# Exploring a nanobody interface with a DUF6869 protein

The target is a DUF6869 domain-containing protein from Xanthomonadaceae.

Target sequence: MDRWSSIGEWADAYIRVYDQDASLDETHPDYLAAYEFMVELVGPAAEECWDGILAVVERRPSEKVLGMLAAGPVEDLINHSGNEFIDRIEERSRRDPFFRQMLHGVWESGSREVWARVEAARGVNGNAA

Starting nanobody, numbered sequentially along the chain: QVQLQESGGGLVQPGGSLRLSCAASGRTISTDHASWFRQAPGKEREFVAVAFSTPDVTFYADSVQGRFTVSRDDAKNTVYLQMNSLKPEDTAVYYCAILHISESGRNYLYWGQGTQVTVSA

Backbone model:
Amino acid sequence: MDRWSSIGEWADAYIRVYDQDASLDETHPDYLAAYEFMVELVGPAAEECWDGILAVVERRPSEKVLGMLAAGPVEDLINHSGNEFIDRIEERSRRDPFFRQMLHGVWESGSREVWARVEAARGVNGNAA
Amino acid sequence: QVQLQESGGGLVQPGGSLRLSCAASGRTISTDHASWFRQAPGKEREFVAVAFSTPDVTFYADSVQGRFTVSRDDAKNTVYLQMNSLKPEDTAVYYCAILHISESGRNYLYWGQGTQVTVSA
């Protein structure tokens, strides 16, 4: 049985696990959701991974959650599927300053060409410089 | 270099039991999440069970809850999956996976080569 009925429920669980003020017991099912989000979605389910990233960002979570999202799922997506998603990364960055800010938490990843485009999309005055 | 070697697969009748092992080398896995996935012919790989690095924190897929038990022996750097009450639908290649999440949030994911489990009707 699917523990979550939507990508939004996965995003909520991810946020609860990594929230700055989180006090959940590690036996809570949200920890499984966050685990599956990081492991199961990234490789073979890249479209669901992308949708999950957007769902997290749209919820405007804390800087800690965004940093975890950037260094984990976003970086992994760029490494494994960067060519497929770079256009969407650029387009979302143009529309959403919050998404653009999140990209500054992403470590250099993907192909040289994809990474150059990520850097250009997020801007030169980020916190990674 | 990190390597994961699964063993213990085989042919078993419905209702039977098997115990899978995953021996890790190249890193100490005591601080890693250790899990089992499976892939049946023609299907996508699916989650089976995870033993978090925190002692006694485990999770299972609904389809195996109550029948399978994941465990770890950190002294032996090994992860186990005890499979009881096996059904034909449990037939799959079973993969061990190790996830390390760094302090910066980066994911380091390692996979084994898999071991075949066949439950004949």

All structures here are computed, and every effect on binding is judged from a model's scoring of the interface rather than measured.

## Candidate 1: L99->V

Binder L99, in CDR3, rests against target Y35. What happens with the shorter valine?

Prediction: The score is essentially unchanged, and the working design keeps leucine. Valine still reaches target Y35, which suggests that either hydrophobic side chain will serve.

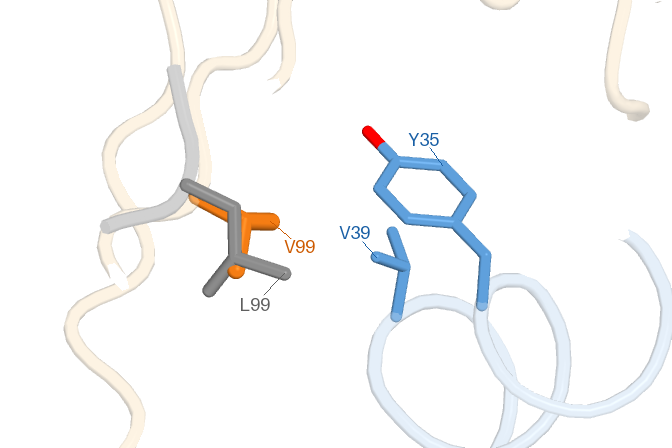
L99->V near target Y35 and V39, with the old side chain gray, the new one orange and target residues blue. Only one of the repeated predictions is pictured each time, with dashes for its possible hydrogen bonds; the text counts only contacts that most of the models share.

## Candidate 2: S35->R

In CDR1, binder S35 touches target Y35 and hydrogen-bonds to it. How does arginine fare here?

Prediction: A large loss is predicted, so serine stays. The model cannot place this binder reliably, possibly because arginine is too bulky for the space beside the tyrosine.

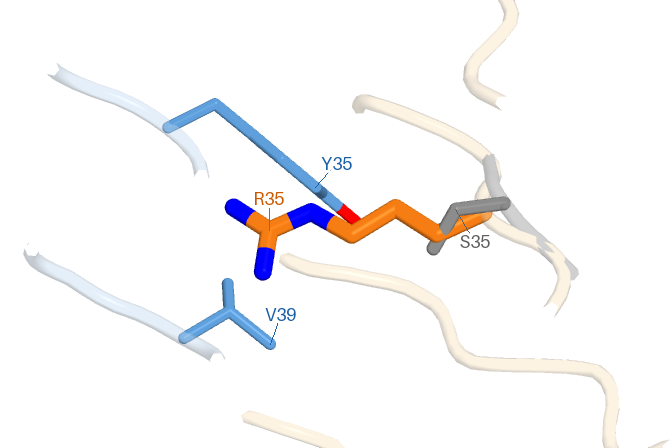
S35->R overlaid on the earlier design's pose, beside target Y35 and V39.

## Candidate 3: S104->R

Binder S104, in CDR3, only grazes target A71 and W107. What does a long, positive side chain do?

Prediction: This candidate is superior by the score and becomes the working design. R104 lies against both residues and forms a salt bridge with target E75, while binder R106 gives up its contacts with target E75 and W107. Binder G105 adds a backbone hydrogen bond to target G72. Arginine's reach and charge probably suit this patch of nonpolar and acidic groups.

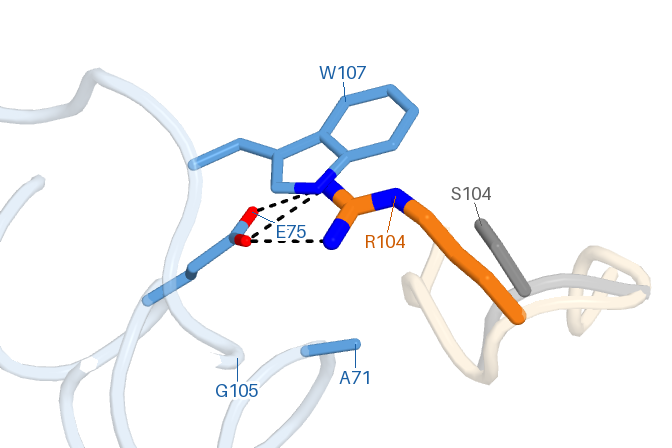
S104->R with target A71, E75 and W107.

## Candidate 4: F59->K and A97->E

Binder F59, in CDR2, contacts target T27, H28, Y31 and L32, while A97 in CDR3 has no consistent partner. What follows when both become charged?

Prediction: The pair brings a predicted loss and is dropped. K59 retains only target L32, and E97 brushes target Y35 and V39, though other binder residues add contacts. Lost aromatic packing or an acid near hydrophobic surface could be responsible.

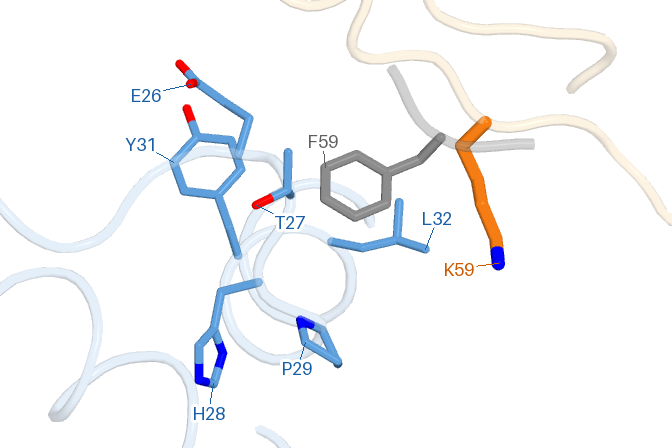
F59->K with target T27, H28, Y31 and L32.

## Candidate 5: V50->T

In CDR2, binder V50 sits against target Y35. Does it matter if threonine replaces one methyl group with a hydroxyl?

Prediction: The candidate is far inferior by the score, and valine remains. T50 still meets target Y35, but binder F47 loses target L32, and binder F59 loses target T27 and H28. A polar group may be costly within this hydrophobic cluster.

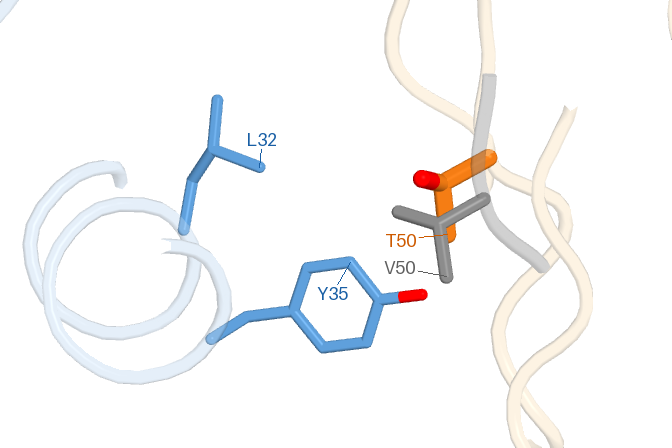
V50->T beside target L32 and Y35.

## Candidate 6: N107->L

Binder N107, in CDR3, touches target M38. How does a nonpolar residue of similar size compare?

Prediction: A predicted gain carries leucine into the working design. It contacts target M38, V42 and G72, and binder R106 recovers its salt bridge with target E75. Leucine likely matches this hydrophobic patch better than an amide does.

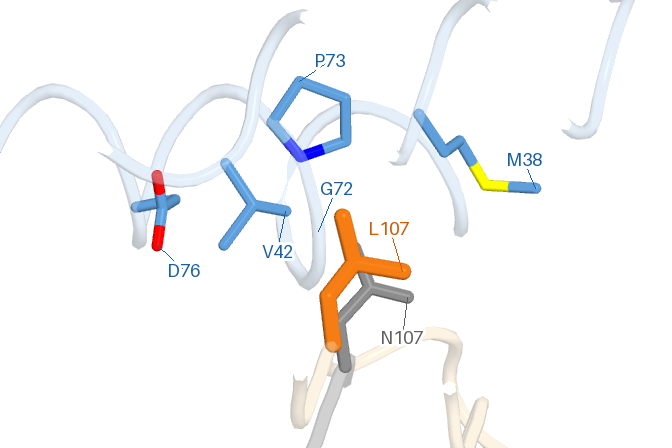
N107->L with target M38, V42 and G72.

## Candidate 7: R104->S

Binder R104 lies against target A71 and W107 and pairs with target E75. With L107 in place, what does a return to serine do?

Prediction: The reversal causes a large predicted loss, so arginine is retained. Serine merely skims target M68 and A71, and binder L109 loses target V42. This supports the idea that arginine's packing and salt bridge matter.

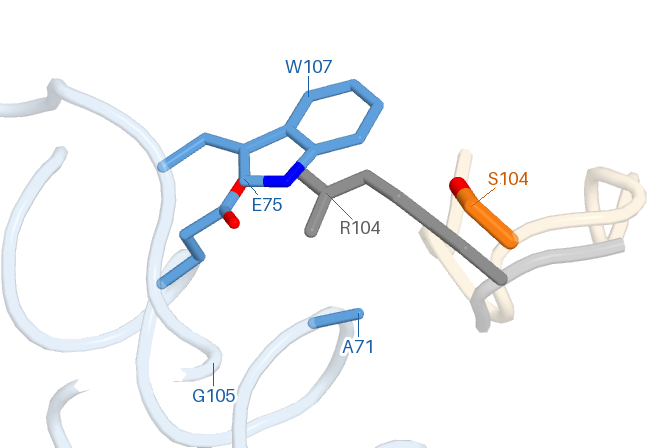
R104->S with target A71, E75 and W107.

## Candidate 8: F59->W

Binder F59 spans target T27, H28, Y31 and L32. What is the effect of a larger ring system?

Prediction: Tryptophan is inferior by the score and is set aside. It hydrogen-bonds to the backbone of target E26 and trades target Y31 for P29. Elsewhere, binder F37 gains target E40 and binder L109 loses target V42. The extra bulk may shift the binder's seating.

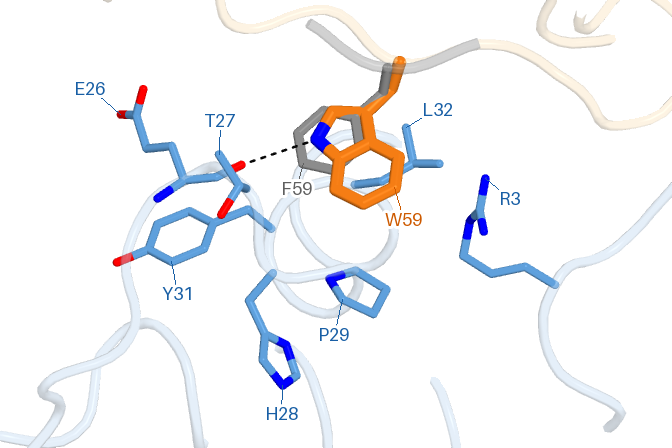
F59->W with target E26, T27, H28, P29, Y31 and L32.

## Candidate 9: S102->G

In CDR3, binder S102 makes no lasting contact with the target. What if its side chain is removed?

Prediction: Neither a gain nor a loss is predicted, and serine stays. Glycine also finds no partner, so this side chain probably contributes little.

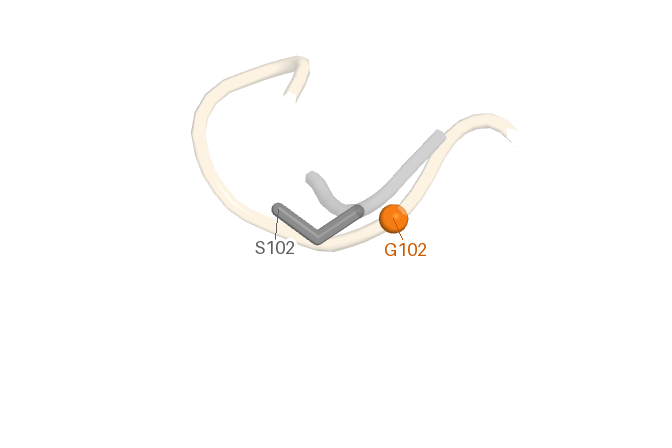
S102->G, with no target residue near enough to draw.

## Candidate 10: T54->S and A97->E

Binder T54, in CDR2, touches and hydrogen-bonds to target E26, whereas binder A97 lacks a regular contact. How do serine and glutamate fare together?

Prediction: The predicted loss is large, and neither mutation is kept. No dependable binding arrangement emerges. Both candidates containing A97->E lose ground, which casts suspicion on glutamate, but neither isolates it.

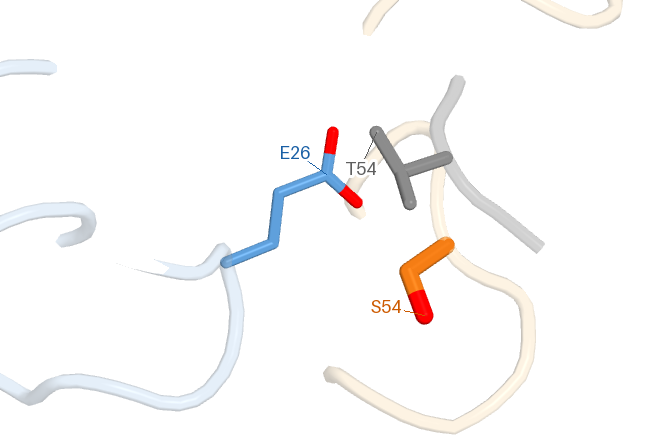
T54->S beside target E26.

## Candidate 11: F52->L

The ring of binder F52, in CDR2, meets target E26, Y31 and Y35. What changes with leucine?

Prediction: The two are about level by the score, so the working design keeps phenylalanine. Leucine holds both tyrosines. Binder T54 loses its hydrogen bond to target E26, while binder P55 gains contacts with target E26 and Y31. Hydrophobic bulk may be enough without an aromatic ring.

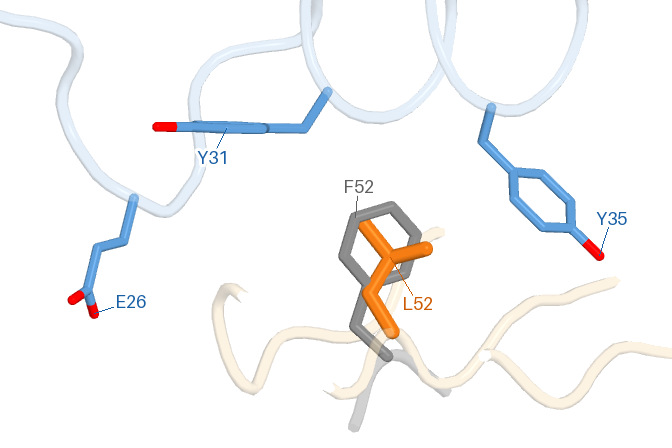
F52->L with target E26, Y31 and Y35.

## Candidate 12: G105->M

Binder G105, in CDR3, shares a backbone hydrogen bond with target G72. What does adding a methionine side chain do?

Prediction: The score hardly moves, and glycine remains. Methionine reaches target Y18 and M68 but gives up the hydrogen bond, so the two changes may cancel.

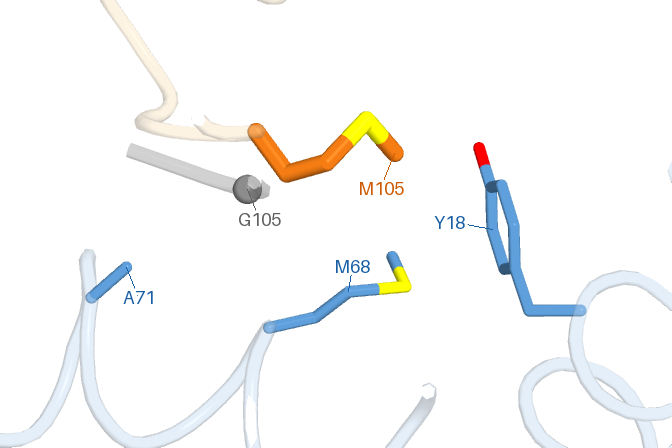
Binder G105->M with target Y18, M68 and A71.

## Candidate 13: F59->P and L99->A

Binder F59 covers target T27, H28, Y31 and L32, and binder L99 now touches target Y35 and M38. What happens when both shrink?

Prediction: Inferior by the score, this pair is discarded. P59 keeps only target L32, and A99 only target Y35. Reduced packing or backbone strain from proline may outweigh the contacts gained elsewhere, but the mutations' effects cannot be separated.

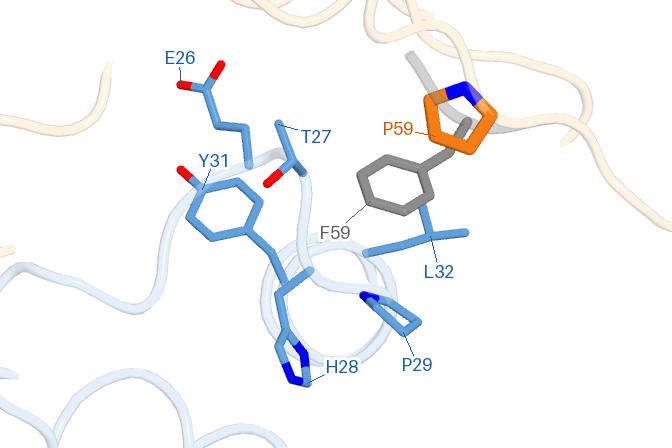
F59->P with target T27, H28, Y31 and L32.

## Candidate 14: F59->K and Y108->S

Binder F59 contacts target T27, H28, Y31 and L32, while Y108 in CDR3 has no stable partner on the target. How does pairing lysine with serine turn out?

Prediction: The result is a predicted gain, and both mutations join the working design. K59 touches target L32 and hydrogen-bonds to the backbone of target T27. Binder H33 gains target E26 and a hydrogen bond to target Y31, binder F52 gains target L32, and binder R106 loses its salt bridge.

CDR1 and CDR2 may fit more closely, but neither mutation can take the credit alone. Lysine was also part of a predicted loss in candidate 4, and S108 has no consistent contact to explain a contribution.

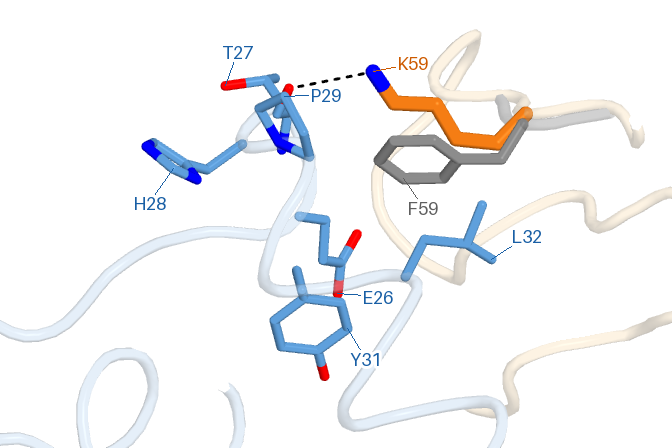
F59->K with target E26, T27, Y31 and L32.

## Candidate 15: F52->T

Binder F52 now lies among target E26, Y31, L32 and Y35. How does a small, polar residue compare?

Prediction: Threonine is far inferior by the score and is not adopted. The model finds no convincing placement for the binder. Since leucine was tolerated earlier, the missing hydrophobic bulk is a likely cause.

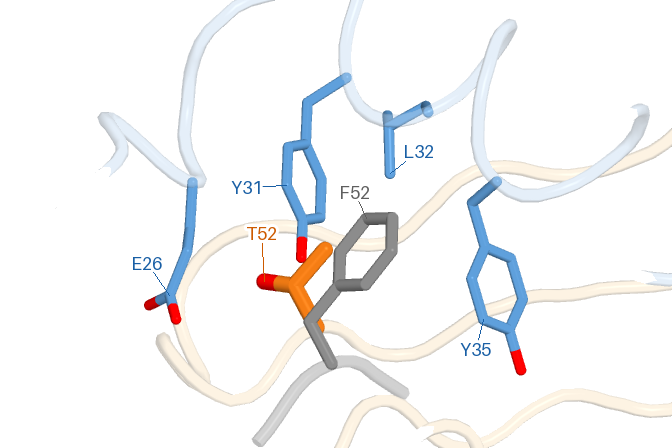
F52->T with target E26, Y31, L32 and Y35.

## Candidate 16: L107->K

Binder L107 nestles against target M38, V42, G72 and P73. What does a positive charge do here?

Prediction: A large predicted loss leaves leucine in place. Lysine forms a salt bridge with target D76 and a hydrogen bond to the backbone of target M38, but leaves target V42, G72 and P73. Binder R104 loses target A71 and E75, although binder R106 picks up the latter, and binder K59 loses its hydrogen bond. The new polar contacts apparently cannot repay that disruption.

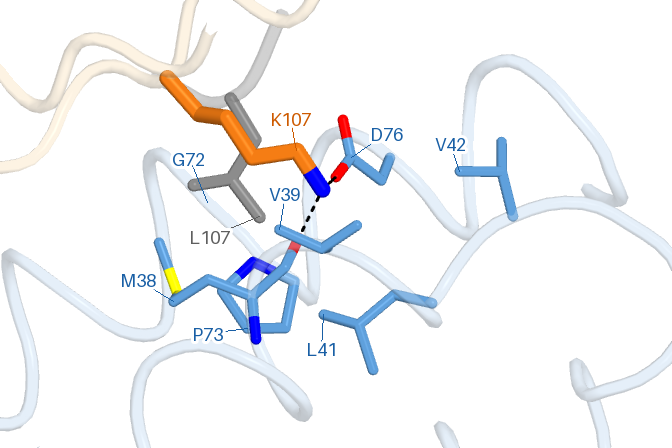
L107->K with target M38, V42, G72, P73 and D76.

## The resulting design: S104->R, N107->L, F59->K and Y108->S

Candidate 14 is the best overall. It is far superior to the starting nanobody by the score, and its interface is modelled with confidence.

Final sequence: QVQLQESGGGLVQPGGSLRLSCAASGRTISTDHASWFRQAPGKEREFVAVAFSTPDVTKYADSVQGRFTVSRDDAKNTVYLQMNSLKPEDTAVYYCAILHISERGRLSLYWGQGTQVTVSA

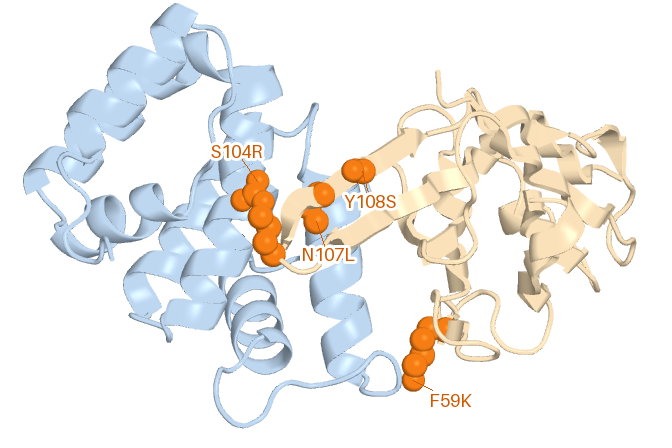
The whole final complex, with the target pale blue, the binder pale orange and the mutated side chains as orange spheres.

## What this target wants from a binder

The predictions favor nonpolar packing around target Y31, L32 and Y35. On the binder, that means valine at 50, phenylalanine or leucine at 52, and leucine or valine at 99, alongside a small, hydrogen-bonding serine at 35. Binder F37, L109 and W111 cover target V39, though their roles are untested.

In CDR3, they favor arginine at 104 to span target A71, E75 and W107, and leucine at 107 for the patch formed by target M38, V42, G72 and P73. In CDR2, binder S53, T54 and K59 supply modelled hydrogen bonds to the target loop at E26 and T27, with K59 favored only in combination with S108. Binder positions 102 and 105 tolerate the mutations tried.

The predictions argue against arginine at binder position 35, threonine at 50 or 52, tryptophan at 59, serine at 104 and lysine at 107. Glutamate at 97 and the combination of P59 with A99 are also suspect, on the evidence of paired mutations only. A new salt bridge or hydrogen bond is no guarantee of a predicted gain when existing packing is lost along with it.